Target, a DUF385 domain-containing protein from Actinomycetes: MSSESTPATAYGRPTTTGPQPLASYQGALNGVMKVLLRVPVISRGIGSRLLTFTVVGRKSGKTYVIPVAYTRHEGKLLVGTRLWPWTKNLRPGEPATVRVKGRQRLADWELFTDEQGVVELFGVIARDNHTNAKFNGIGFEPDGSPSLADLHQAWAKGCAVIRLTLR

Starting design, an 80-residue minibinder: MTEVELALEQIKEHSREIKKAVYEMIDNQDDKELLKKYAEEIAKHLNEMKDIVESVKDKASEEELEEMFKVIYRVMAILM

This is the structural model for those sequences.
Amino acid sequence: MSSESTPATAYGRPTTTGPQPLASYQGALNGVMKVLLRVPVISRGIGSRLLTFTVVGRKSGKTYVIPVAYTRHEGKLLVGTRLWPWTKNLRPGEPATVRVKGRQRLADWELFTDEQGVVELFGVIARDNHTNAKFNGIGFEPDGSPSLADLHQAWAKGCAVIRLTLR
Amino acid sequence: MTEVELALEQIKEHSREIKKAVYEMIDNQDDKELLKKYAEEIAKHLNEMKDIVESVKDKASEEELEEMFKVIYRVMAILM
């Protein structure tokens, strides 16, 4: 006989249809990023919610600077992602180059694509940015915690987390 | 109003329109046609902000550009 009497072990029915599929605005978002990359002041600007990755394209050999949202957690930085094409340029065993709060740093990175890791860590991201969470199809329980069923759905539909440890 | 001051105001207006579209998509997640419509509106406003930055990047001071980028970054954090 199964029981779902405890909140920590229960996944209910999702409250949303999940994160949007690949949206038509992604090309425009990439275009904005490219313009921002060409302006030097962005490397000195400090957004409380954004950092940049610097990656080298595997085929082109060109350097790309990618702004992403981040959340602070237990001395590390969390980045929610849907494994966008640029993430494939993060090479295993090599640190990532990031710029955060106006400083270029090396960061060790971990990619979480497993259910437990994503539900836990994307849940932290969701609590930090409610509008982004709702846009990714993650609602909240009355106690303010993100819905575990919605987080599971987001993971099943391709949400992942990169965790950065600044050196 | 200077050209750069106008550009910043236009970027703020586009940012507000993007946020409105995000809330419409949140509220209408079962309606594929509305989701497509608002995603296209977000794309339009992003492209407008891109063009505005391109038009004034060589005229604006570093401080003025930083103000524009703060506005843009806030909506990007929602969309990512």

The site centred on a largely hydrophobic helical stretch of the target, from A28 to R44. It also took in the loop from T16 to Y25, strand residues near L50 and V68, and a helix carrying T131, N132, K134 and F135. The binder's helix 1 lay against target F135, its helix 2 ran from target Y25 to R38, and its helix 3 reached from target V41 to N132. All structures and binding changes here came from a computational model, and none was measured.

F69->P, in helix 3, was predicted to be tolerated, with no real change in binding. The phenylalanine had covered target L36, V39, V41 and I42, whereas proline reached only I42. Binder V53 and L65 picked up contacts with target L36 and I42, which may have offset the smaller side chain. The starting design was kept.

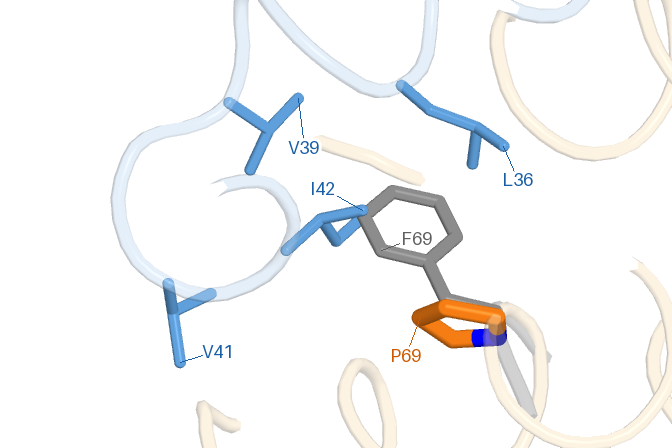
F69->P beside target L36, V39, V41 and I42, with the old side chain in gray, the new one in orange and target residues in blue. Each close-up shows one of several predicted models, with close polar atoms joined by dashes; some don't hold up in repeat predictions, and the text doesn't count them.

D30->G/K57->I gave a better predicted binder and became the best design so far. In helix 2, K57 had held its positive charge near target R38. Isoleucine removed that pairing and lay against R38 and V39. Position 30, in a loop, only grazed the target before and after. Relief of charge repulsion was a plausible explanation, although neither substitution was tested alone.

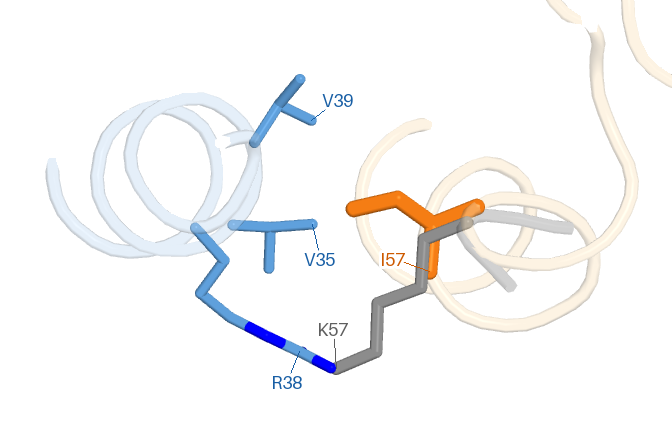
K57->I with target V35, R38 and V39.

M25->S/K50->F was far less likely to bind, by the model, and was dropped. No reliable placement on the target emerged. Binder M25 had rested on target F135 and made a backbone hydrogen bond to Q20, while binder K50 had stretched over target G31, V32 and V35. Serine may have been too small for the first spot, or phenylalanine too bulky for the second, but the two effects could not be separated.

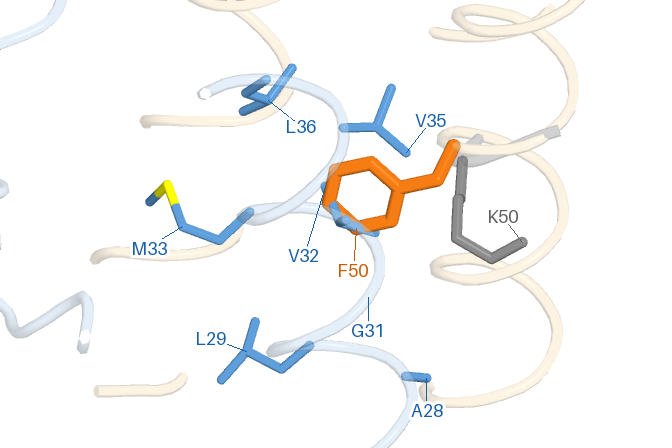
K50->F laid onto the earlier design's pose, among target A28, L29, G31, V32, M33, V35 and L36.

L79->F, at the end of helix 3, left predicted binding about the same and was not adopted. Like leucine, the ring touched target Y25 and F135, and it also reached L29. However, the backbone hydrogen bond to Y25 disappeared, and binder V22 and M25 lost contact with F135. The larger side chain seemed to trade one set of interactions for another.

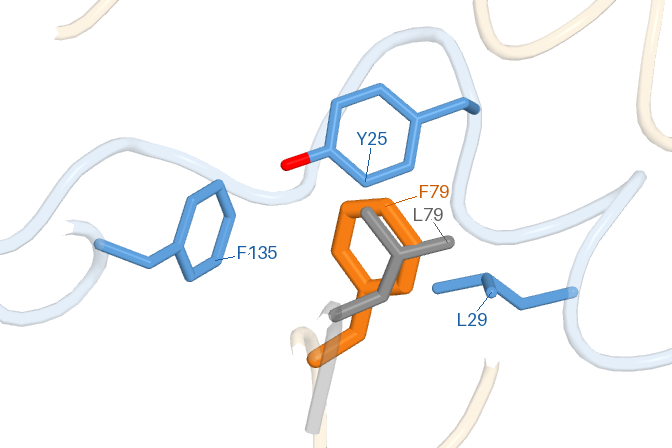
L79->F with target Y25, L29 and F135.

L46->D/L79->F was predicted to be severely damaging, and the model could not place this mutant with confidence. Since L79->F alone had been tolerated, the aspartate was the likely cause. Binder L46, in helix 2, had nestled among target Y25, A28, L29 and V32. A carboxylate there would have to shed water in a nonpolar patch with no opposite charge to meet it. The mutant was discarded.

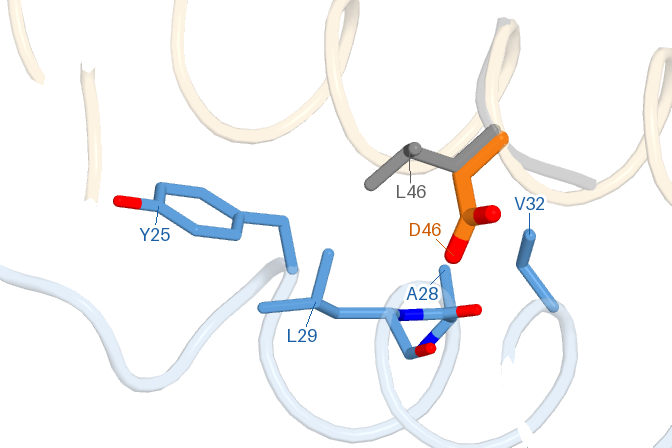
L46->D laid onto the earlier design's pose, with target Y25, A28, L29 and V32.

V22->L, in helix 1, was expected to be a much weaker binder and was rejected. Leucine still touched target F135, as valine had, but binder M25 and I26 lost that ring and binder Y23 lost target T131. The longer, differently branched side chain may have pushed its neighbours away from the target helix.

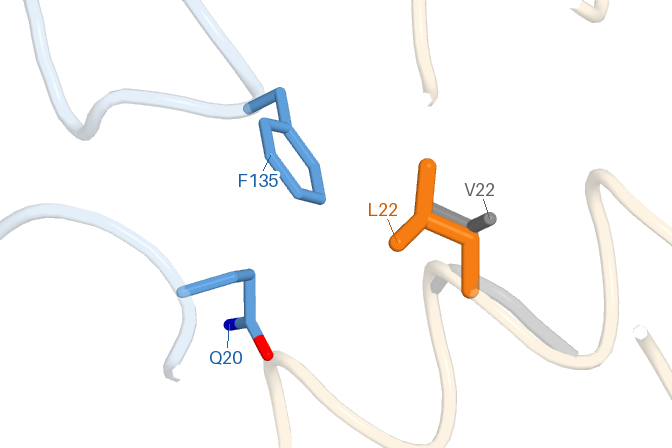
V22->L with target Q20 and F135, the old binder laid onto the new pose.

K50->N made a far poorer predicted binder, with no dependable bound structure, and was set aside. Lysine has a long hydrocarbon stem, and this one had lain across target G31, V32 and V35. Asparagine would bring a polar amide close to that greasy surface without the length to cover it. With the earlier mutant carrying phenylalanine here, this suggested a preference for a long, flexible side chain.

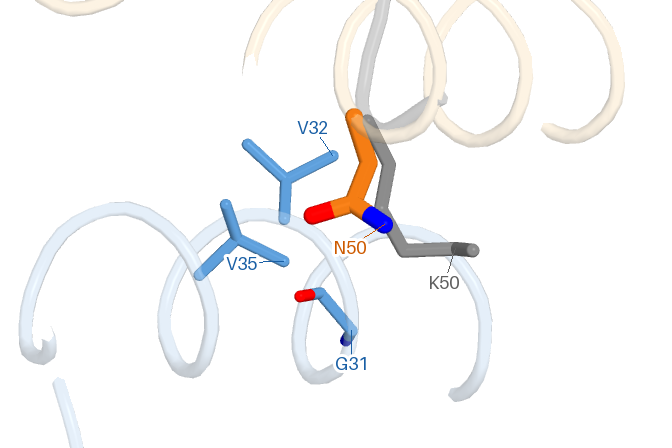
K50->N laid onto the earlier design's pose, over target G31, V32 and V35.

Y73->F, in helix 3, was predicted to be advantageous and was carried forward. The tyrosine had touched target I46, R49 and L50 and hydrogen-bonded to the R49 backbone. Phenylalanine kept L50 and met the strand residues V68 and A69, while binder F69 also gained L50. Losing the hydroxyl apparently let the ring settle into a more hydrophobic spot. This seemed to outweigh the loss of both the hydrogen bond and a salt bridge from binder E54 to target R38.

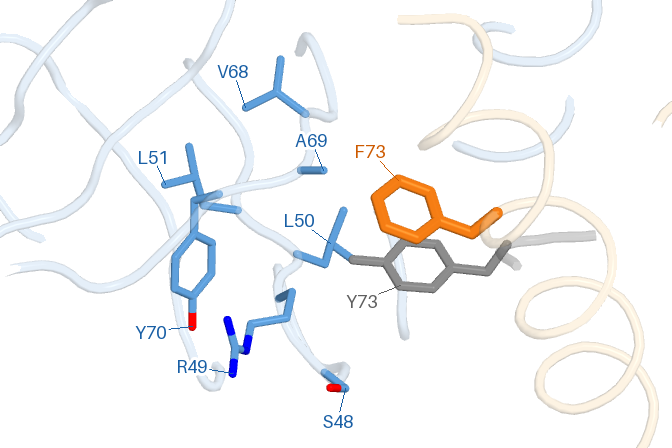
Y73->F with target S48, R49, L50, L51, V68, A69 and Y70.

A39->G, in helix 2, was more likely to bind, by the model, and became the best design so far. Both alanine and glycine only brushed target S24 and Y25. Elsewhere, binder L35 gained a contact with target P21 and binder L65 lost one with target V39. Removing the methyl group may have eased the approach to the target loop, but the contacts gave no clear explanation.

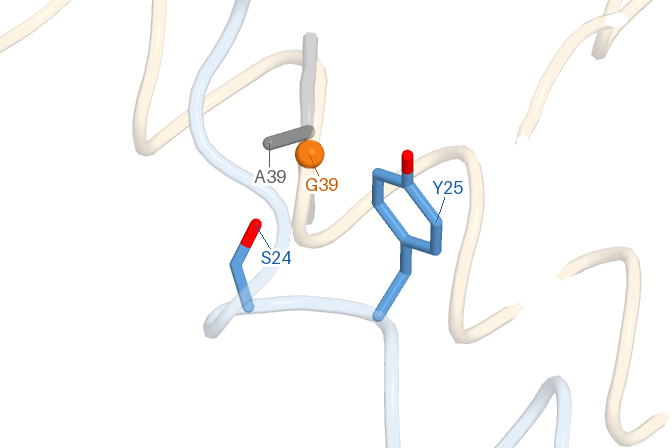
A39->G next to target S24 and Y25.

Q29->L, in the loop after helix 1, was predicted to be very damaging and was not kept. Glutamine had rested on target T16 and hydrogen-bonded to both the backbone and side chain of T17. Leucine could make neither bond and hardly reached the loop. The hydrogen bonds from binder Y23 to target T131 and from binder M25 to target Q20 went too, suggesting that the glutamine helped anchor this whole end of the binder.

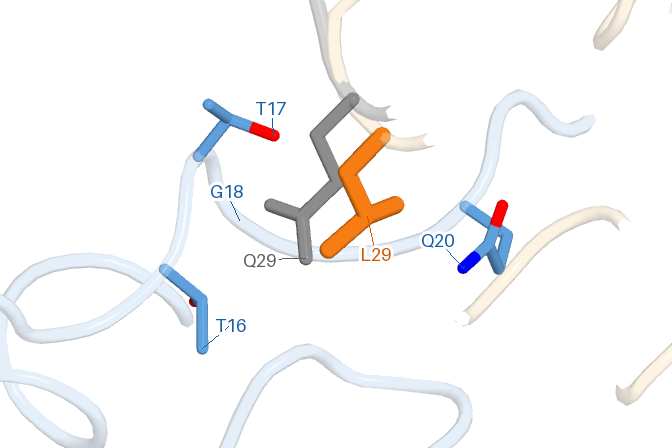
Q29->L with target T16, T17, G18 and Q20.

V22->T/E40->D was expected to be a weaker binder and was passed over. Threonine kept valine's contact with target F135, and position 40 in helix 2 stayed at the fringe of target S24. Binder F69 lost target L50 and gained L36. A hydroxyl may have suited the aromatic ring less well than a methyl, but the contacts settled little and either substitution could have contributed.

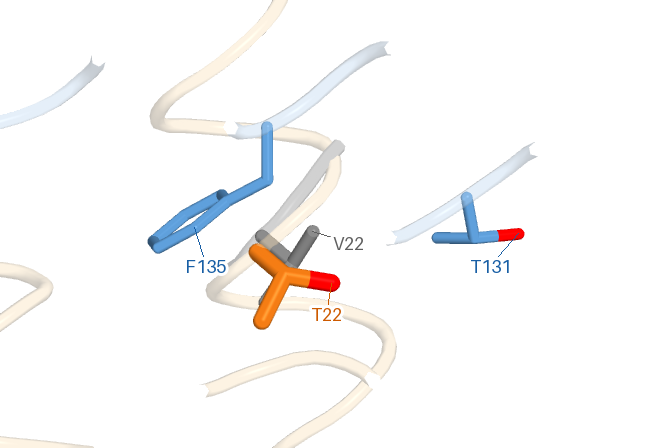
V22->T with target T131 and F135.

V22->I was about as likely to bind as the best design so far, by the model, and did not replace it. Isoleucine kept the contact with target F135, and only the contact of binder M80 with target M33 was lost. Isoleucine shares valine's branch at the first side-chain carbon, which leucine lacks, and is nonpolar, unlike threonine. Shape and hydrophobicity together could therefore account for the results at this position.

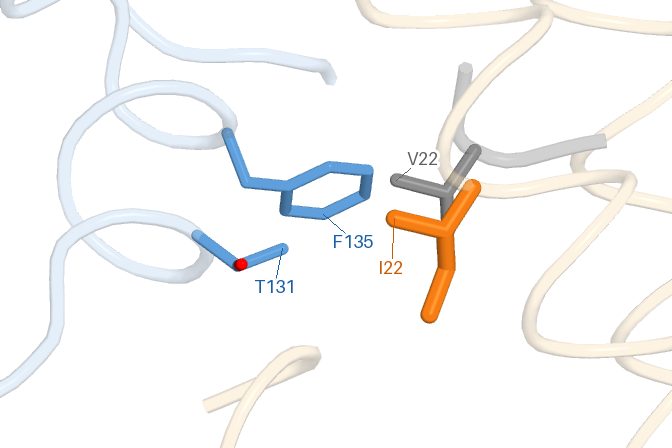
V22->I with target T131 and F135.

I57->T/F73->P yielded a much poorer predicted binder that sat differently on the target, and it was abandoned. Threonine lost isoleucine's contact with target R38 and only skimmed R44. Proline touched target R49 instead of L50, V68 and A69. Binder V22 and Y23 also came away from target F135 and T131. Removing the ring, and perhaps bending helix 3, could explain the shift, though the threonine's share was unknown.

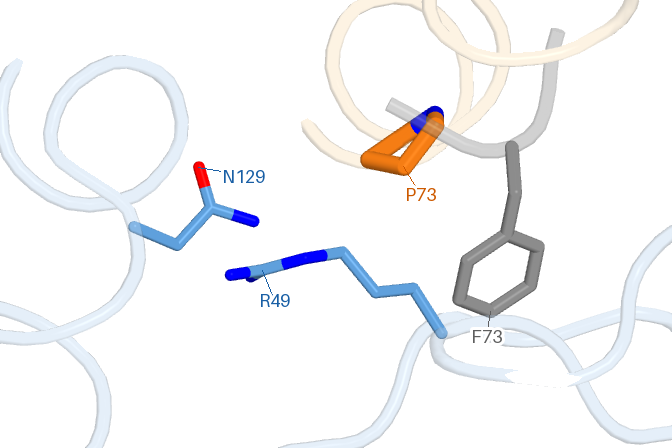
F73->P with target R49 and N129, the old binder laid onto the new pose.

I26->V, in helix 1, was far less likely to bind, by the model, and was rejected. Isoleucine had pressed against target K134 and F135, while valine reached neither and merely grazed Q20. Binder Y23 lost its packing against target T131, and binder M25 lost its hydrogen bond to target Q20. Although only one carbon was removed, that extra reach appeared necessary to seat the helix.

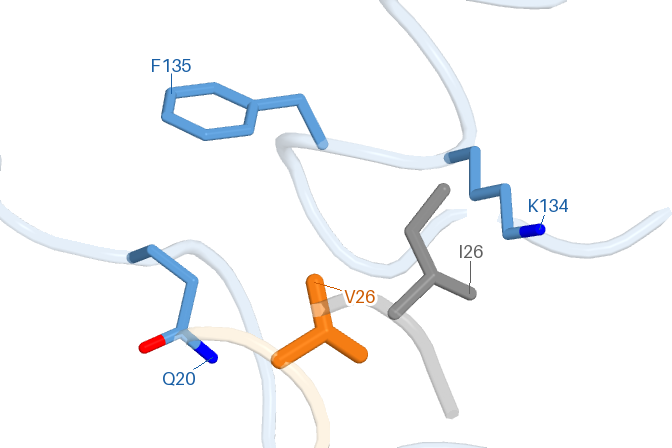
I26->V with target Q20, K134 and F135.

E67->K, in helix 3, was predicted to be neutral and was not carried forward. Neither side chain made a lasting contact with the target, which probably explained why reversing the charge mattered so little. Nearby, binder E62 lost its salt bridge to target R44 and binder L65 regained target V39.

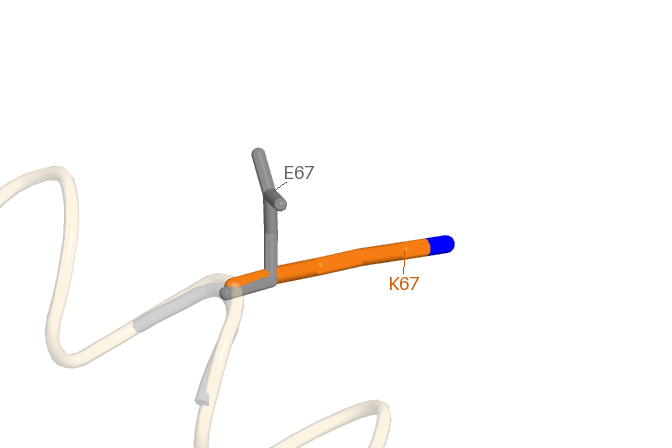
E67->K, with no target residue close enough to be drawn.

The best design overall carried D30->G/A39->G/K57->I/Y73->F. It was expected to be a much stronger binder than the start, and its interface was modelled with confidence.

Final design: MTEVELALEQIKEHSREIKKAVYEMIDNQGDKELLKKYGEEIAKHLNEMKDIVESVIDKASEEELEEMFKVIFRVMAILM

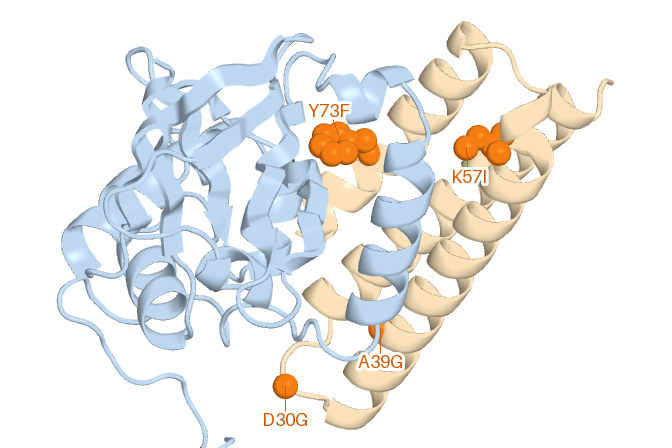
The final complex, with the target in pale blue, the binder in pale orange and the side chains that differ from the start as orange spheres.

The predictions favored nonpolar cover along the target's helical stretch, with leucine at binder position 46 and the long stem of lysine at 50. Near target F135 they favored an exact fit, with valine or isoleucine at binder 22 and isoleucine at 26. Binder Q29 supplied the hydrogen bonds to target T17, and phenylalanine was preferred to tyrosine at binder 73, against target L50, V68 and A69. The backbone of binder residues 77 to 79 hydrogen-bonded to target N132 and Y25, although the Y25 bond could be given up. Glycine was favored at binder 39, as was an uncharged isoleucine at 57 beside target R38, tested together with glycine at 30. Binder positions 67, 69 and 79 each tolerated the residue tried. The changes to avoid, by the model, were a charge at 46, a short polar residue at 50, leucine at 22 or 29, a shorter side chain at 26, and probably proline at 73.